A binder at this site on Chitinase domain-containing protein 1, from Strongyloidea, faces a chemically mixed surface. Its helices display acidic side chains among leucines and methionine, with amides and a tyrosine nearby, so nonpolar surface must be covered without stranding polar groups. All structures and binding effects described here came from computation, not from measurement.

Target sequence: MVQTGGETVEMLLEMLLSWGHAFRKQNLQIILPVGPPLGPDNRPTGMFTTGHFLILSQNIDYIQIMTYDYSVGDKQGVAPYDWVERSVEAVISRAKDYSGQLMVGINHYGYEYSSKSIQALNFDKYLELLKKDENKLEWDPNSKEHYLVTGSSKVYYPSLTSIEMRLNIARKYKTGAAIWDFGQGLNYFTQLL

Starting nanobody: QVQLQESGGGLVQAGGSLRLSCAASGRTLRVNLRGWFRQAPGKEREFVAAINWLLGNTKYVDSVKGRFTISRDNSKNTVYLEMNSLKPEDTAVYYCGAGRLVLSGLSEEDYYDYWGQGTQVTVSS

Structure prediction before any mutation:
Amino acid sequence: MVQTGGETVEMLLEMLLSWGHAFRKQNLQIILPVGPPLGPDNRPTGMFTTGHFLILSQNIDYIQIMTYDYSVGDKQGVAPYDWVERSVEAVISRAKDYSGQLMVGINHYGYEYSSKSIQALNFDKYLELLKKDENKLEWDPNSKEHYLVTGSSKVYYPSLTSIEMRLNIARKYKTGAAIWDFGQGLNYFTQLL
Amino acid sequence: QVQLQESGGGLVQAGGSLRLSCAASGRTLRVNLRGWFRQAPGKEREFVAAINWLLGNTKYVDSVKGRFTISRDNSKNTVYLEMNSLKPEDTAVYYCGAGRLVLSGLSEEDYYDYWGQGTQVTVSS
């Protein structure tokens, strides 16, 4: 039995399904971004489940999970590989026939982690840091992301390698992929899409 | 691209029973709203019963509640309407309809994109 959640969640699902119906009558499509099914502790968030996906996929054209912005507090990494993969699996495990309507969210921005703050950064800022010979590019084997060591900070930013690995998750589970936020990434990243 | 075929209609005396079937073929993956409507001569088509194929919940028009049962057979991609205690006012052409899932509004004809050709049910006094 598919669980839909409480009364407020059911009302939201009803509204979204009715929007899907109305848009389809106008030959328009809906792509709906949703929060991830798993939190940093790999426990269900309750915000988006395979049950929600199964219901929404009936009338919403594509559902994009926001599998980025993982880091809170002391944890580092924008979209750790294992968390992204487990999140995708959690959504489609009982809805494999609908996997083509799921989109794996891929970040085109990064974060700088210092002792004092976590700050988002775009491509231009990352390029400035990358050009400095003293800054060292490293691979995080835990999250499977590249980061740049700059002074006492670490800067996590997508690389061709890390993006390709997330795209391979989409290929493995027969989903689509979506970029957040277009226009902030390196121009050559669009060739991977 | 979904085809629906009704069967099981006929002539029956008041108080009798019939079972209608609606077999679906074609691209039915997301076609999970299934229902029965009926139309008597000179009247508008009216809702009878519906089932949410995915979740299993059902809806009935008040006039058939307790007498009609809608059910499904996943292996045959078929919806049934079991009609008991039939009355002369149940006389109509019964149409099977199908569409994409809704959580409420199962009786709203606008949600049904595909229709069968209809099967006649005649209930004599």
């Amino acid at each position: 039995m598919v669980q839909t959640g409480g009364e407020t969640v059911e009302m939201l699902l009803e509204m979204l399904l009715s929007w899907g119906h109305a848009f389809r009558k106008q030959n328009l499509q809906i792509i709906l971004p949703v929060g991830p099914p798993l939190g940093p502790d790999n426990r269900p968030t309750g915000m988006f489940t395979t049950g929600h996906f199964l219901i929404l996929s009936q009338n919403i054209d594509y559902i994009q999970i926001m599998t980025y912005d993982y880091s809170v507090g002391d944890k580092q990494g924008v979209a750790p590989y294992d968390w992204v993969e487990r999140s995708v699996e959690a959504v489609i495990s009982r809805a494999k026939d609908y996997s083509g309507q799921l989109m794996v969210g891929i970040n085109h921005y990064g974060y700088e982690y210092s002792s004092k703050s976590i700050q988002a950064l775009n491509f231009d800022k990352y390029l400035e840091l990358l050009k400095k010979d003293e800054n060292k590019l490293e691979w995080d084997p835990n999250s499977k992301e590249h980061y740049l060591v700059t002074g006492s900070s670490k800067v996590y930013y997508p690389s061709l390698t890390s993006i390709e690995m997330r795209l391979n998750i989409a290929r493995k589970y027969k989903t689509g992929a979506a970029i957040w936020d277009f226009g902030q990434g390196l121009n050559y990243f669009t060739q991977l899409l | 691209q979904v085809q629906l075929q009704e069967s099981g209609g006929g002539l029956v005396q008041a108080g009798g029973s019939l079972r209608l079937s609606c077999a679906a073929s074609g691209r039915t993956l997301r076609v999970n709203l299934r229902g029965w409507f009926r139309q008597a001569p000179g009247k508008e088509r009216e809702f009878v019963a519906a089932i949410n194929w995915l979740l299993g919940n059902t809806k009935y028009v008040d006039s058939v509640k307790g007498r009609f049962t809608i059910s499904r057979d996943n292996s045959k991609n078929t919806v049934y309407l079991e009609m008991n205690s039939l009355k002369p006012e149940d006389t109509a052409v019964y149409y099977c309809g199908a569409g994409r899932l809704v959580l409420s509004g199962l009786s709203e004809e606008d949600y049904y994109d595909y229709w069968g050709q209809g099967t006649q049910v005649t209930v004599s006094s």

Numbering runs sequentially along each chain, not by an antibody scheme. Each variant was made from the baseline, the best design up to that point.

## Variant 1: R30T, R100T

Binder R30 in CDR1 touched target Y98 and hydrogen-bonded to Q101, while R100 in CDR3 lay against target N59 and the like-charged R24. Predicted binding was diminished by the two threonines. No reliable pose emerged; any relief of repulsion may have been outweighed by lost reach.

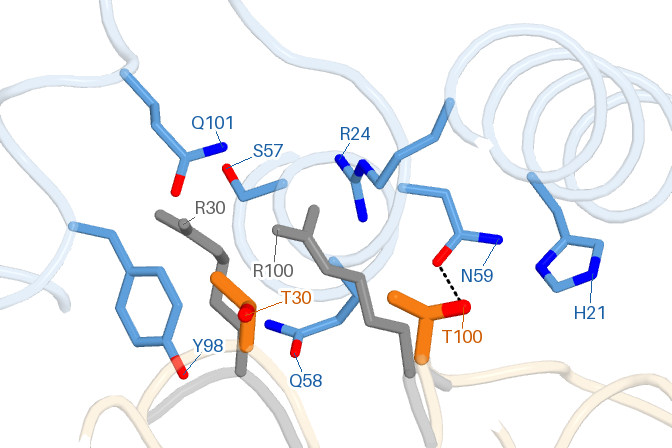
R30T and R100T near target R24, N59, Y98 and Q101, with old side chains gray, new ones orange and target residues blue. The close-ups each come from a single predicted structure, whose polar contacts are dashed; the text goes by what most predictions agree on, which may be fewer bonds.

## Variant 2: R30H

The same arginine, beside target Y98 and Q101, was changed alone. R30H was predicted to enhance affinity and became the baseline. Histidine kept those contacts, touched target Q58 and hydrogen-bonded to the S57 backbone. Its compact polar ring probably suited this niche better than a flexible chain.

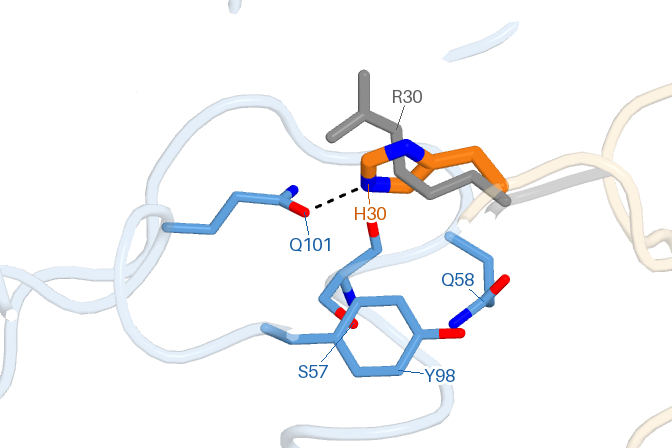
R30H with target S57, Q58, Y98 and Q101.

## Variant 3: L103R, Y111H

In CDR3, L103 rested on target L13, E14 and L17, and Y111 on H21. The modelled interface was far worse than the baseline's, with no dependable placement. Putting a charge against leucines may have been costly, though the two changes were not separated.

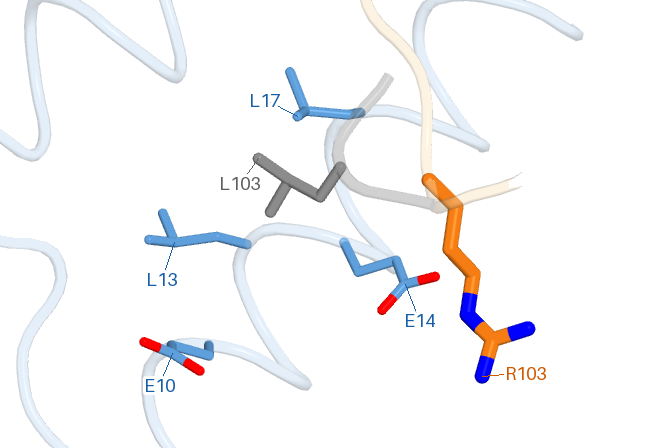
L103R laid onto the earlier pose, with target E10, L13, E14 and L17.

## Variant 4: L29Y, L55T, Y111G

Binder L29 in CDR1 met target Y98, L55 in CDR2 met V2, and Y111 met H21. Once these changes were introduced, the nanobody became a much weaker binder in prediction. Its position was uncertain, and any of the three disturbed contacts could have been responsible.

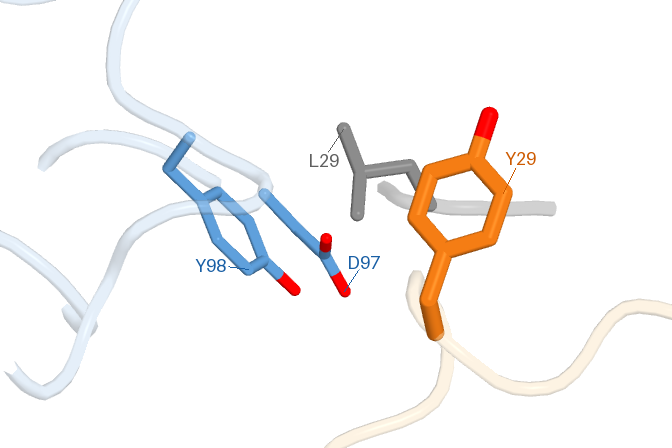
L29Y near target D97 and Y98.

## Variant 5: V102W, S104F

In CDR3, V102 had no consistent partner, and S104 hydrogen-bonded to target E14. With both aromatics, predicted affinity climbed, and the pair was carried forward.

W102 covered target E14, L17, S18 and H21. F104 lay against E10, M11 and E14, bonding to E14 through its backbone. Nearby, binder L103 traded side-chain contact with target E14 and L17 for contact with E10 and a backbone bond to E14. The rings probably helped by covering the helix, including the glutamates' nonpolar stems.

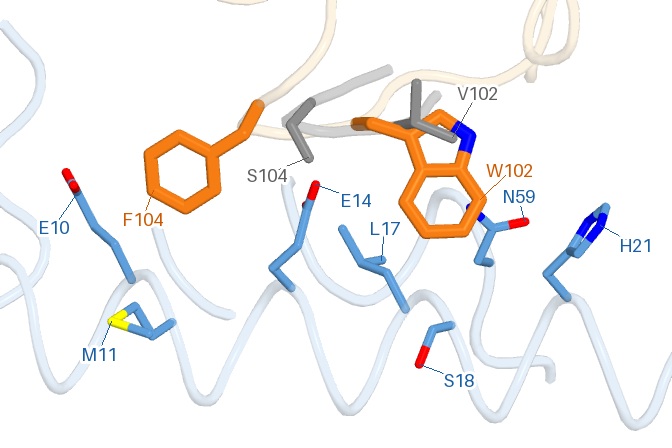
V102W and S104F with target E10, M11, E14, L17, S18 and H21.

## Variant 6: L29F, N32S, L54V

Binder L29 touched target D97 and Y98, N32 hydrogen-bonded to Q58 and Y98, and binder L54 in CDR2 touched Q58. Modelling suggested that these changes severely hindered recognition. No convincing complex formed; serine may have been too short for asparagine's bonds, but that change was not isolated.

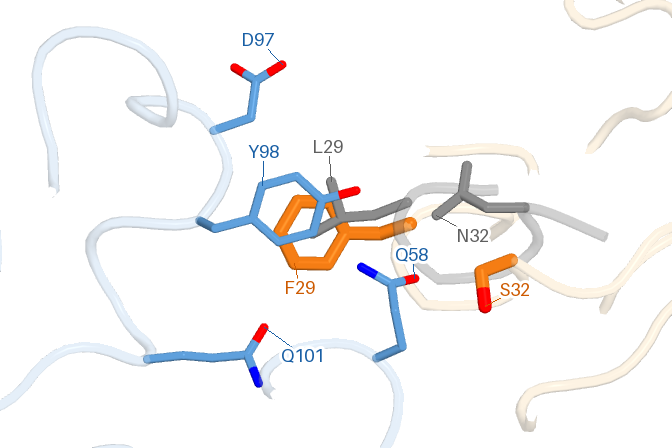
L29F and N32S near target Q58, D97, Y98 and Q101.

## Variant 7: L101M, S107D

In CDR3, L101 leaned on target Q58, while S107 had no lasting contact. Predicted binding was enhanced, and both changes entered the baseline. M101 reached target I55 as well as Q58, and binder L54 gained contact with target L54. D107 still had no steady partner, so methionine's reach was a plausible but unproven explanation.

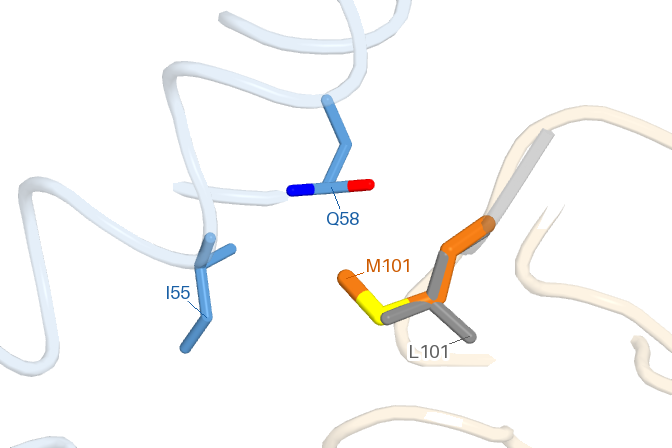
L101M with target I55 and Q58.

## Variant 8: L55E, R100Q, L103Y

Binder L55 touched target V2, and R100 met R24, N59 and the Q58 backbone. L103 sat among target E10, L13 and I55. The combination was classed as strongly affinity-reducing in prediction and could not be placed reliably. Adding polar groups at two nonpolar contacts may have contributed.

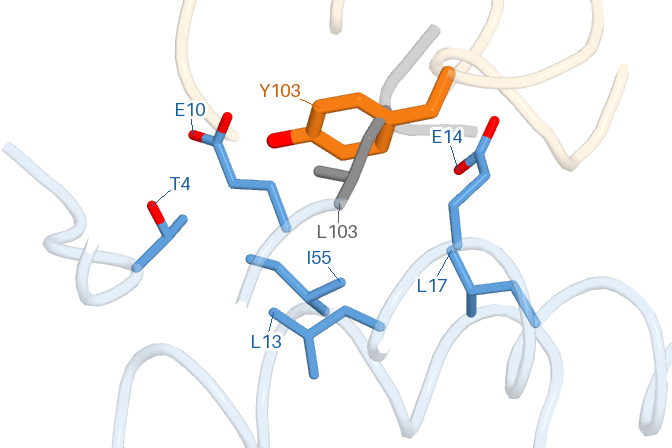
L103Y laid onto the earlier pose, with target E10, L13, E14, L17 and I55.

## Variant 9: L103H

Here only L103, nestled against target E10, L13 and I55, was changed. The computed interface was far poorer than the baseline's, and the pose was unresolved. This isolated change suggested that the spot needed an aliphatic side chain and accommodated a polar ring badly.

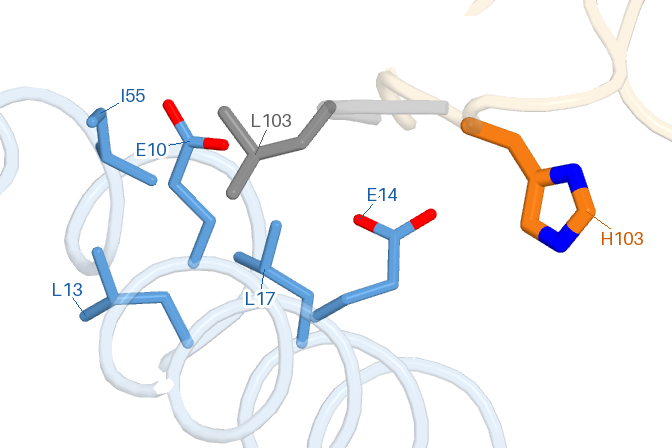
L103H laid onto the earlier pose, with target E10, L13, E14, L17 and I55.

## Variant 10: H30R, W102L

Binder H30 bonded to target S57 and Q101, and W102 spanned E14 to H21. With these changes the nanobody became a weaker predicted binder. R30 lacked the S57 bond, and L102 fell short of H21. New hydrogen bonds elsewhere apparently did not compensate.

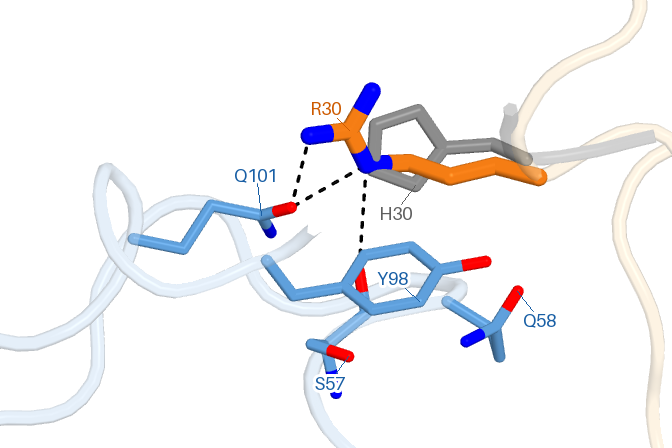
H30R with target S57, Q58, Y98 and Q101.

## Variant 11: L55F

Binder L55 touched only target V2. Where phenylalanine replaced it, predicted affinity slipped. Yet F55 kept V2 and added target L54 and I55, so the contacts did not explain the loss.

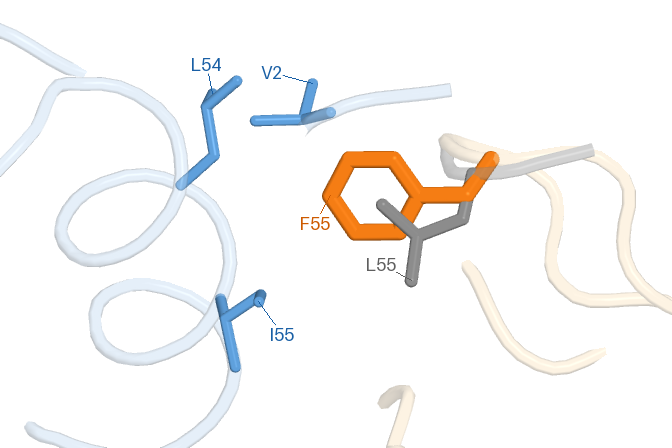
L55F with target V2, L54 and I55.

## Variant 12: F104H

Binder F104 lay across target E10, M11 and E14. The model suggested that histidine hindered recognition. H104 kept only the backbone bond to E14, probably because its smaller, more polar ring covered the helix poorly.

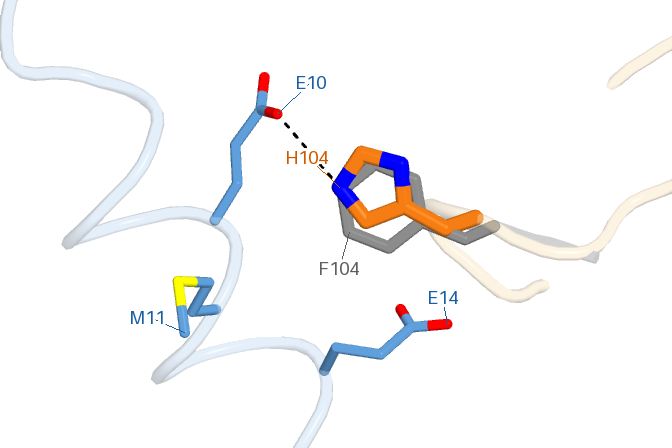
F104H with target E10, M11 and E14.

## Variant 13: L29F, L54M

Binder L29 lay against target Y98 and bonded to it through the backbone; binder L54 touched target L54 and Q58. Predicted binding was greatly diminished, leaving no trustworthy pose. An aromatic at 29 had again accompanied a large loss, hinting at crowding, though it was never tested alone.

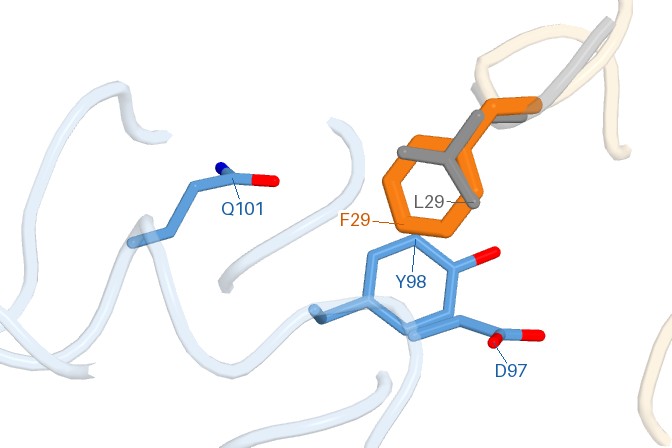
L29F laid onto the earlier pose, with target D97, Y98 and Q101.

## Variant 14: F104S

This change returned the ring covering target E10, M11 and E14 to the original serine. It was predicted to reduce affinity. S104 hydrogen-bonded to E14 but lost the packing, suggesting that coverage mattered more than a small polar contact.

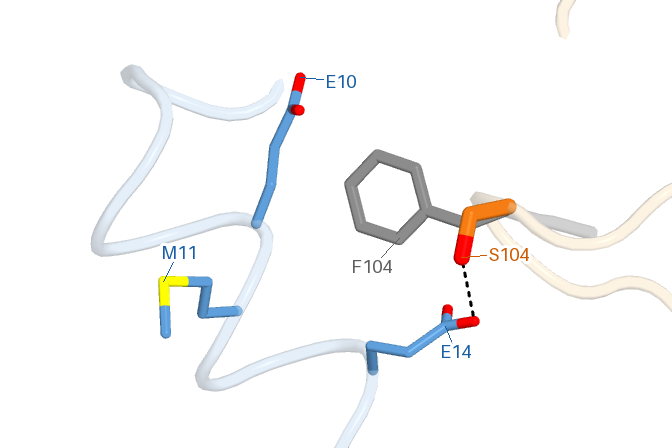
F104S with target E10, M11 and E14.

## Variant 15: L54I, L55M, F104Y

Binder L54 touched target L54 and Q58, L55 touched V2, and F104 covered E10, M11 and E14. The modelled interface was better than the baseline's, and all three changes were kept.

I54 preserved its predecessor's contacts, while M55 added target T4 and I55. Y104 retained the ring's packing and gained a hydrogen bond to E10, as suits a hydroxyl beside a carboxylate. Either addition could have contributed.

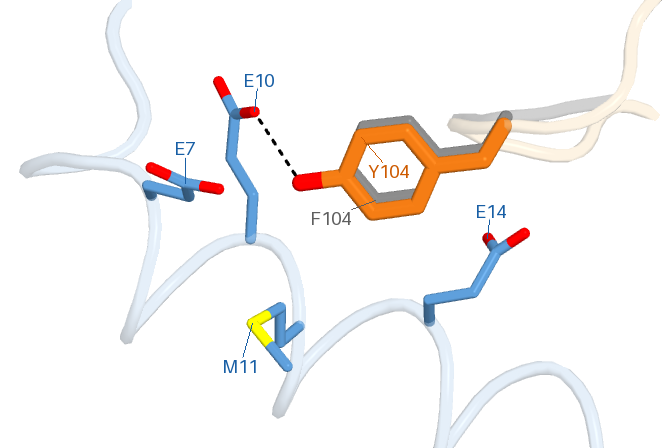
F104Y with target E7, E10, M11 and E14.

## Variant 16: M55L, E108K

Binder M55 touched target V2, T4 and I55, while E108 in CDR3 had no stable contact. After both changes, predicted binding was neither tighter nor weaker, and the baseline stayed. L55 lost T4, and K108 found no regular partner, suggesting that the T4 contact mattered little.

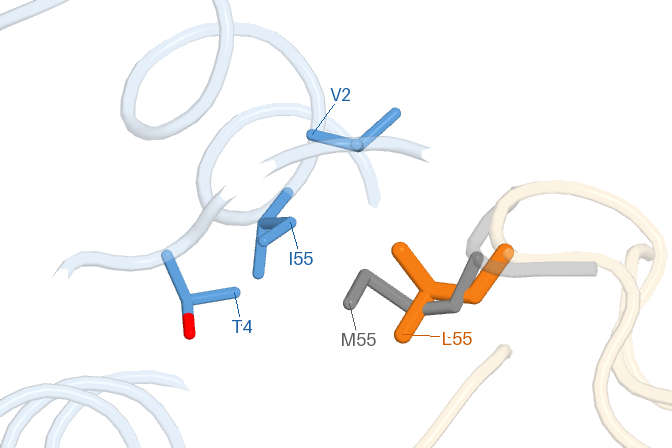
M55L with target V2, T4 and I55.

## Variant 17: L103Q, Y104D

Binder L103 contacted target E10, L13, E14 and I55, and Y104 covered E10, M11 and E14. With these changes, predicted affinity fell steeply, and no credible pose remained. Glutamine probably weakened nonpolar packing, while aspartate would have brought negative charge toward two glutamates.

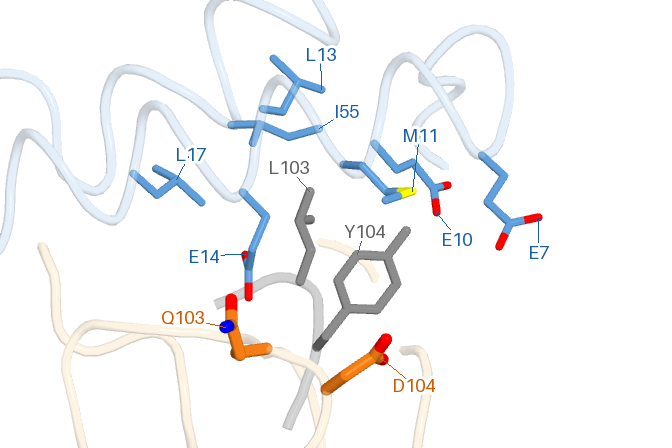
L103Q and Y104D laid onto the earlier pose, with target E10, M11, L13, E14 and I55.

## The design and its target

Variant 15 was the best overall, carrying R30H, L54I, L55M, L101M, V102W, S104Y and S107D. It was predicted to bind far better than the start, with a confidently modelled interface.

Final nanobody: QVQLQESGGGLVQAGGSLRLSCAASGRTLHVNLRGWFRQAPGKEREFVAAINWIMGNTKYVDSVKGRFTISRDNSKNTVYLEMNSLKPEDTAVYYCGAGRMWLYGLDEEDYYDYWGQGTQVTVSS

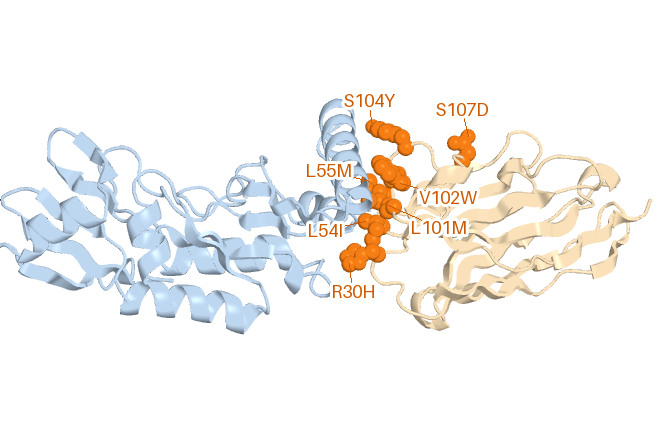
The final complex, with the target pale blue, the binder pale orange and changed side chains as orange spheres.

The predictions favored broad CDR3 coverage of the target helix from E10 to H21: tryptophan at binder position 102, leucine at 103, and tyrosine or phenylalanine at 104. Methionine at 101 accompanied a gain. In CDR1 they favored histidine at 30, with L29 and N32 retained beside target Y98. In CDR2, the better designs had leucine or isoleucine at 54 and leucine or methionine at 55.

The predictions argued against polar replacements at 103, small polar residues at 104 and phenylalanine at 55. Less certainly, because those changes came in combinations, they disfavored aromatics at 29 and replacing R100, despite its nearness to target R24.